# Exploring a nanobody interface with a fasciclin domain protein

The target is a fasciclin domain-containing protein from an Acidimicrobiia bacterium.

Target sequence: MWEILDTCLELSKARDYVEQAGLQDLLDDIEAPMTLLAPTNDAFEQLEQSPGGSELLADDEQLRDLMERHILQGRVRSGELFADEELETFGGDVLAVDLENETIEDATVEAPDLEEGNGVVHAIDLVLLP

Starting nanobody, numbered sequentially along the chain: QVQLQESGGGLVQPGGSLRLSCAASGSGFRVLISGWYRQVPGKERELVATIITEGWTVFADSARGRFTISRGNAKNTVYLQMNNLKPEDTAVYYCWSLVRGGRQYETWGQGTQVTVSS

Folding the sequences together gives this model.
Amino acid sequence: MWEILDTCLELSKARDYVEQAGLQDLLDDIEAPMTLLAPTNDAFEQLEQSPGGSELLADDEQLRDLMERHILQGRVRSGELFADEELETFGGDVLAVDLENETIEDATVEAPDLEEGNGVVHAIDLVLLP
Amino acid sequence: QVQLQESGGGLVQPGGSLRLSCAASGSGFRVLISGWYRQVPGKERELVATIITEGWTVFADSARGRFTISRGNAKNTVYLQMNNLKPEDTAVYYCWSLVRGGRQYETWGQGTQVTVSS
Repeated sequence: MWEILDTCLELSKARDYVEQAGLQDLLDDIEAPMTLLAPTNDAFEQLEQSPGGSELLADDEQLRDLMERHILQGRVRSGELFADEELETFGGDVLAVDLENETIEDATVEAPDLEEGNGVVHAIDLVLLP
Repeated sequence: QVQLQESGGGLVQPGGSLRLSCAASGSGFRVLISGWYRQVPGKERELVATIITEGWTVFADSARGRFTISRGNAKNTVYLQMNNLKPEDTAVYYCWSLVRGGRQYETWGQGTQVTVSS
């Protein structure tokens, strides 16, 4: 998974925030595959520019909780993402899925099924705020 | 297009309270982040409060401890409860939101006047 985040130019902020949240080892665990709903750089920039957004992302506890909301256990490919109206995250949150519009909490999947090694990455166009 | 409409402004004595409401209307949108700004004539508009999540709110120093911000269940209504009002709180108060409706964009209300005077 880390190689996908490292080589994809539009996901460099997602990579940096995963590292800042201390979640790199979780996503690199070959024995426990994970799926990352990775917001694009534009999605993070819009939050950073919002009043209070950069402060939220600088708070270690809030950032970790936020990033865990973007992680699913196992290899969840795009077909499975839109198989049910709910997705349970690693952090314990439940994400609403709109099957008709193919959105997750109103986020659109811009680049699905980026697979290398033990994990799956989906690029999404919105940071998933609780 | 999303439209924001403020209400609840008016004239109040020092030490009094007001509750401002802002309703988002339209179709095909979701409110992501909500906030309140205020502007005194001849000065720049300044942030009063923002709510990003139910657990993450930010206040200007002048508002902290006296004002609270909350949202309605669908996030389509944001409230600013203003207690212990002072003459320096006199301003036009603007509702602001970051909205998702195909794309993300900011939108503003038309403003509501708050006047604190004895």

All structures and outcomes here come from a model's predictions of the interface, not from measurements.

## 1. L98F

L98F, in the binder's CDR3, ranks worse than the starting sequence. The leucine only grazes target S50, while the larger phenylalanine rests against target Q46, and binder R30 gains a hydrogen bond to the backbone of target E105. These added contacts do not explain the decline.

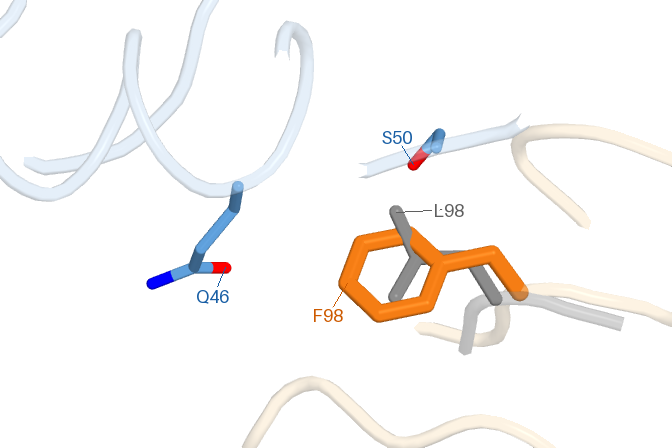
L98F beside target Q46 and S50, with the old side chain in gray, the new one in orange and target residues in blue. Each close-up shows one of several predicted models, with close polar atoms joined by dashes; the text goes by what most predictions agree on, which may be fewer bonds.

## 2. V58S+R100M

The candidate V58S+R100M ranks far lower than the parent sequence. In the parent, V58 of CDR2 lies against target G52, while R100 of CDR3 forms a salt bridge with target D125 and a hydrogen bond to the backbone of target D106.

The pair removes a nonpolar side chain and a positive charge, and the model can no longer place the binder reliably. Either substitution, or both, could be responsible.

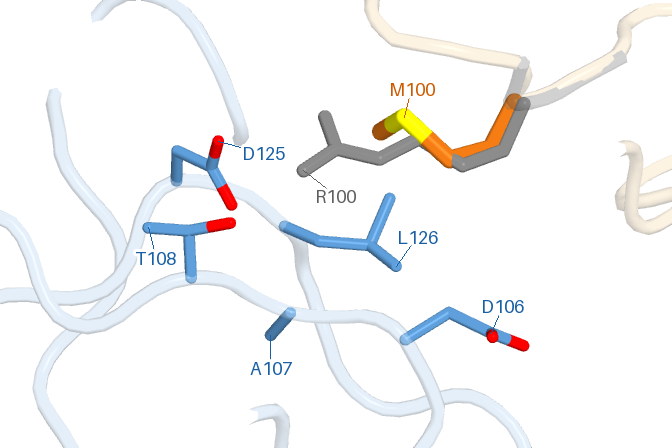
R100M laid onto the parent's pose, near target D106, A107, T108, D125 and L126.

## 3. W56R

With W56R in CDR2, the nanobody is predicted to bind far worse. The tryptophan covers target E55, L56, D59 and Q62 and hydrogen bonds to the backbone of target G52. Arginine might seem a natural partner for the two acidic residues, yet it yields no trustworthy binding arrangement. This patch probably favors a broad ring lying across its side chains over a complementary charge.

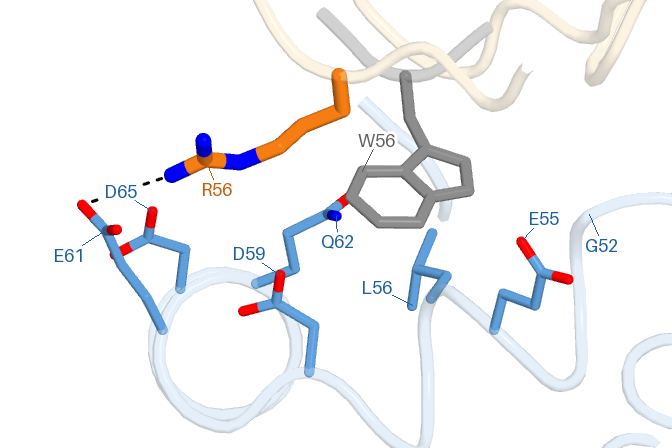
W56R with target G52, E55, L56, D59, E61, Q62 and D65.

## 4. T50M+W56K

T50M+W56K, both in CDR2, underperforms in silico by a wide margin. The parent's compact T50 sits against target P51, and methionine is longer, while lysine replaces the ring at binder position 56 with a flexible, charged chain. The complex is too uncertain to show new contacts. The result echoes W56R, although a cost from T50M cannot be excluded.

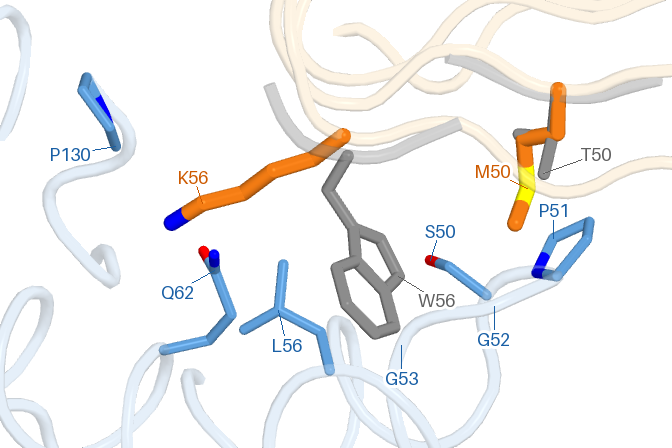
T50M+W56K laid onto the parent's pose, with target S50, P51, G52, G53, L56, Q62 and P130.

## 5. L32Y+E54P

L32Y+E54P ranks higher and becomes the parent sequence. In CDR1, L32 only brushes target L126 and L129. Tyrosine settles against both leucines and hydrogen bonds to the backbone of target V127, a good chemical match for a nonpolar patch with an accessible backbone group.

In CDR2, E54 has no lasting contact with the target, and proline makes a faint one with target P130. Proline may also stiffen the loop, and it removes a negative charge near an acidic target. This candidate alone cannot divide the credit.

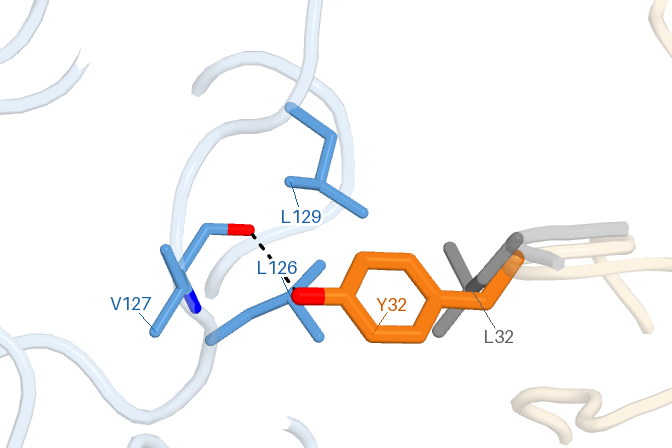
L32Y with target L126, V127 and L129.

## 6. Y32V

Y32V makes the nanobody less likely to bind, by the model, than its new parent. The short valine hardly reaches target L129 and loses both the contact with target L126 and the hydrogen bond to target V127. Binder Q104 picks up a contact with target L126, apparently too little to compensate. Reach seems to matter at position 32.

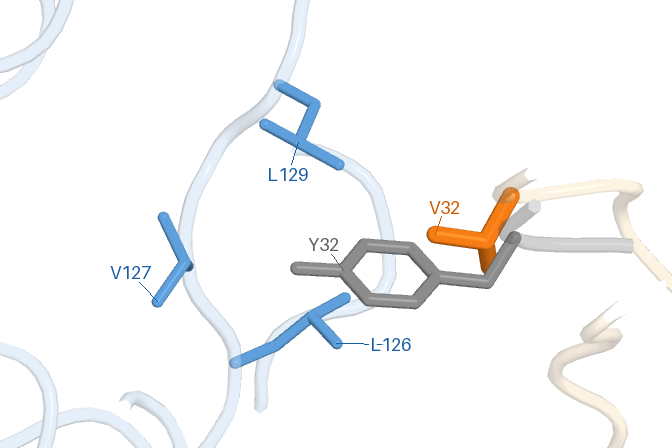
Y32V with target L126, V127 and L129.

## 7. Y32F

Y32F, which removes only the tyrosine's hydroxyl, ranks lower than the parent sequence. The ring still meets target L126, but the hydrogen bond to target V127 and the contact with target L129 are gone. A new salt bridge between binder R30 and target E105 does not make up the difference. The hydroxyl probably both supplies a bond and holds the ring across the two leucines, and Y32 stays.

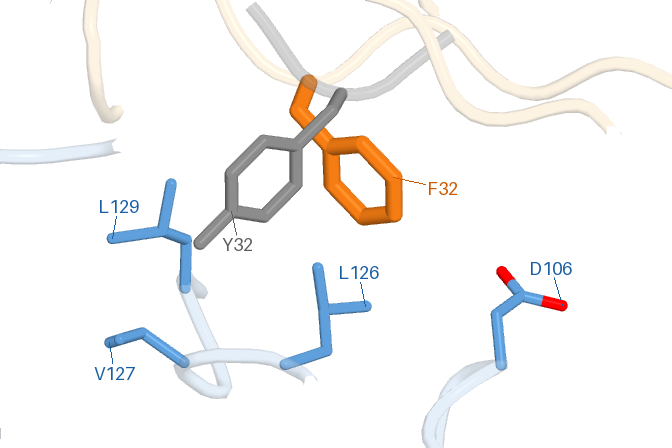
Y32F with target D106, L126, V127 and L129.

## 8. T50I+V58I

The CDR2 pair T50I+V58I is predicted to bind worse. Both positions keep their partners, I50 against target P51 and I58 against target G52. However, isoleucine cannot make the side-chain hydrogen bond available to threonine, and this parent's bond from T50 to the backbone of target P51 disappears. Binder framework residue L47 also loses contact with that proline. The missing bond or added bulk near the target backbone could explain the drop.

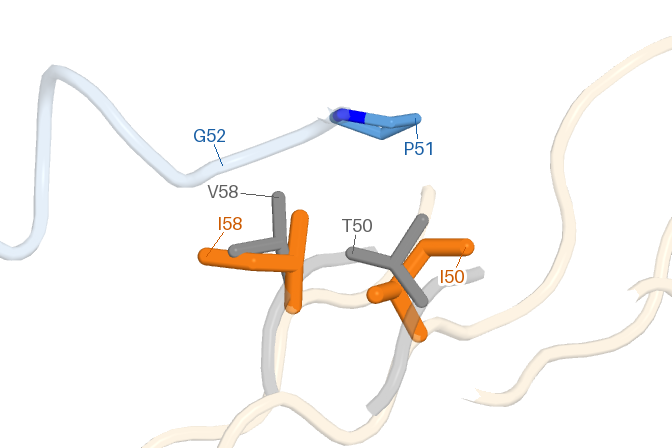
T50I+V58I with target P51 and G52.

## 9. W56F

W56F outperforms the parent sequence in silico and is carried forward with L32Y+E54P. Phenylalanine covers the same target residues, E55, L56, D59 and Q62, without tryptophan's hydrogen bond to target G52. Binder I52 also loses its contact with target L56, and binder Q104 its close packing with target Q46.

Set beside W56R, this suggests that the aromatic face matters more than the hydrogen bond. The contacts do not show why the smaller ring is preferred.

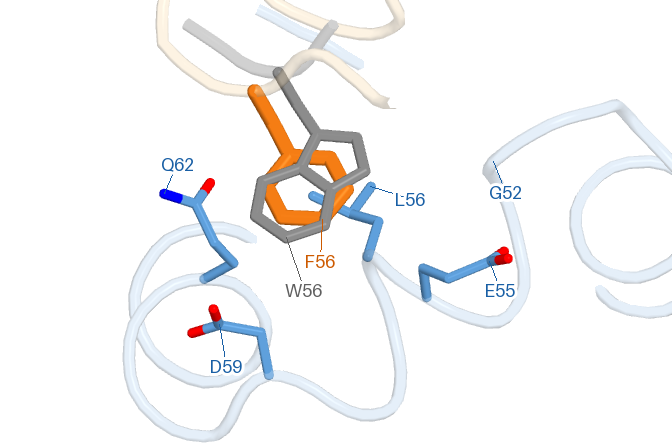
W56F with target G52, E55, L56, D59 and Q62.

## 10. G55S+Q104L

G55S+Q104L is predicted to bind better, and both substitutions join the parent sequence. In CDR2, serine only skims target Q62, as glycine does. In CDR3, Q104 hydrogen bonds to target Q46, whereas leucine nestles against both target Q46 and L126. Extra nonpolar contact is a plausible source of the gain, but neither substitution is tested alone.

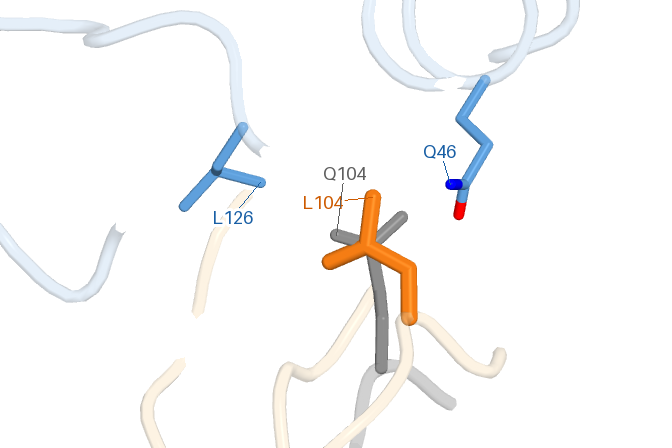
Q104L with target Q46 and L126.

## 11. I52V

I52V, in CDR2, ranks about level with the parent sequence. Valine is one carbon smaller but keeps the contacts with target G52 and L129, so that carbon appears to contribute little. The parent retains I52.

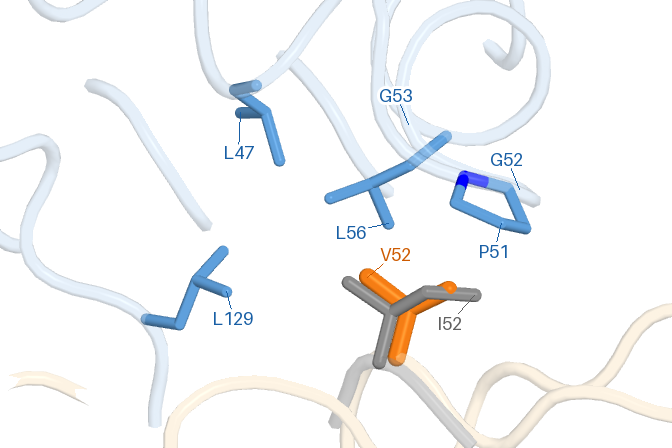
I52V with target L47, P51, G52, G53, L56 and L129.

## 12. R100K+L104F

Two CDR3 substitutions, R100K+L104F, together rank worse. Lysine preserves the salt bridge to target D125 and the contact with target L126, but loses arginine's packing and backbone hydrogen bond at target D106. Phenylalanine meets target Q46 and L126 just as leucine does, while binder T53 loses touch with target L56. The cost could come from the lysine, the bulkier ring or both.

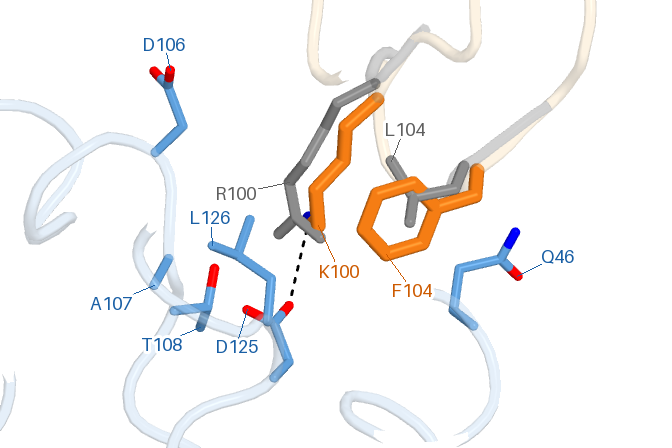
R100K+L104F with target Q46, D106, A107, T108, D125 and L126.

## 13. R100P

R100P leaves predicted binding essentially unchanged, and the parent keeps its arginine. Proline still lies against target D106 and L126, though the hydrogen bond and the salt bridge to target D125 vanish. Elsewhere, binder R30 gains packing and a salt bridge with target E105, binder Y32 adds contact with target V127, and binder T50 loses its hydrogen bond to target P51.

These shifts may offset one another. A charge at position 100 appears dispensable here, which cautions against blaming the earlier paired results on arginine's loss alone.

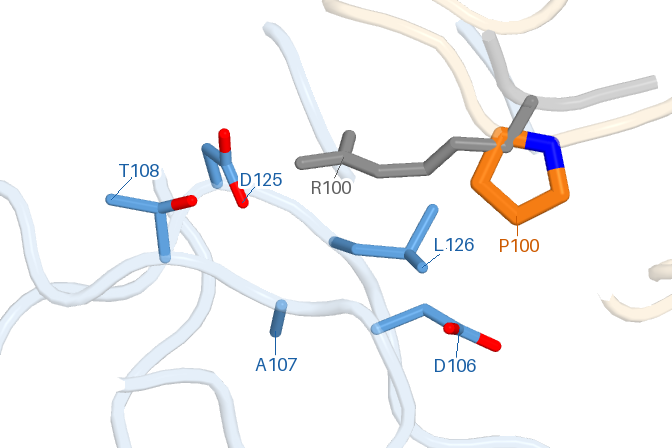
R100P with target D106, A107, T108, D125 and L126.

## 14. R30S+Y32N

In CDR1, R30S+Y32N underperforms in silico. Serine replaces arginine's packing and salt bridge at target D106 with a hydrogen bond. Asparagine makes only glancing contact with target L126 and L129 and loses the bond to target V127, and binder T53 parts from target L56. The result fits the other replacements of Y32, though the share due to R30S is unknown.

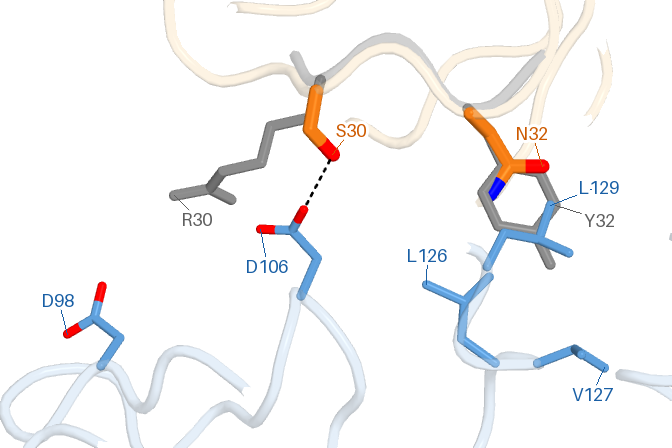
R30S+Y32N with target D98, D106, L126, V127 and L129.

## 15. P54V+F56K

P54V+F56K is far less likely to bind, by the model. In this parent, P54 rests on target P130, a contact valine does not sustain. Lysine still runs along target E55, L56 and Q62 but loses D59, and binder T53 no longer meets target L56. Once more a positive charge seems a poor replacement for the ring, although losing the proline may also contribute.

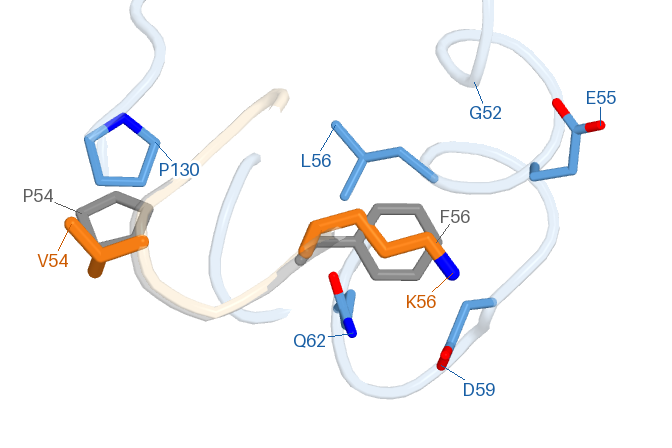
P54V+F56K with target G52, E55, L56, D59, Q62 and P130.

## 16. Y32N+F56P

The candidate Y32N+F56P ranks far worse than the parent sequence. It removes the CDR1 ring that covers target L126 and L129 and the CDR2 ring that covers target E55, L56, D59 and Q62. The model finds no dependable placement, so there are no new contacts to read. Losing both aromatic anchors is the likely cause, and proline may also distort CDR2.

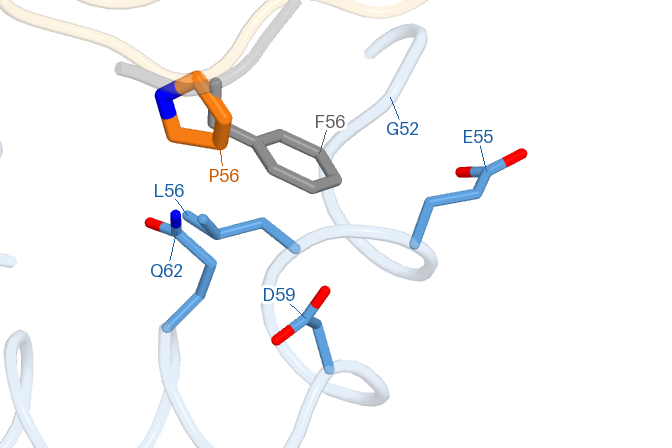
F56P laid onto the parent's pose, with target G52, E55, L56, D59 and Q62.

## What this target wants from a binder

The best design overall is candidate 10, which carries L32Y+E54P+G55S+W56F+Q104L. It ranks far higher than the starting nanobody, and its interface is predicted with confidence.

Final sequence: QVQLQESGGGLVQPGGSLRLSCAASGSGFRVYISGWYRQVPGKERELVATIITPSFTVFADSARGRFTISRGNAKNTVYLQMNNLKPEDTAVYYCWSLVRGGRLYETWGQGTQVTVSS

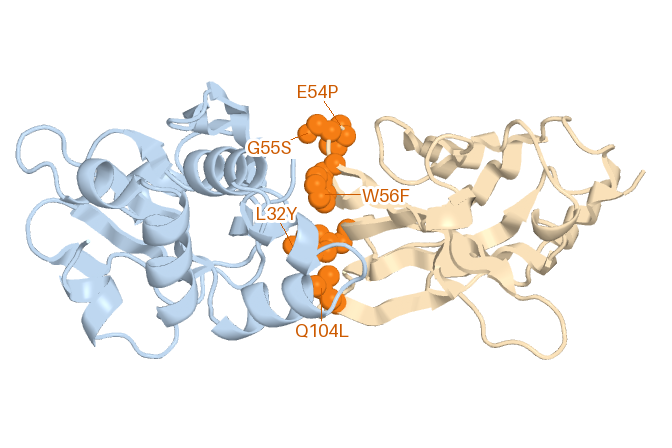
The final complex, with the target in pale blue, the binder in pale orange and the side chains that differ from the start as orange spheres.

The predictions most clearly favor two aromatic anchors. Binder position 32 does best with tyrosine, which spans target L126 and L129 and bonds to the backbone of target V127. Binder position 56 does best with phenylalanine, ahead of tryptophan, lying across target E55, L56, D59 and Q62.

Around them, the model favors P54 against target P130, L104 against target Q46 and L126, compact T50 and V58 over target P51 and G52, and R30 beside target D106. The evidence for these, and for S55, comes only from paired substitutions. Binder position 52 accepts valine as well as isoleucine, and position 100 accepts proline as well as arginine.

The predictions argue against shortening Y32, removing its hydroxyl or trading the ring at position 56 for a positive charge. Although this target is acidic, the modelled interface seems to depend most on well-fitted rings, nonpolar contact and a well-placed hydrogen bond to the target backbone.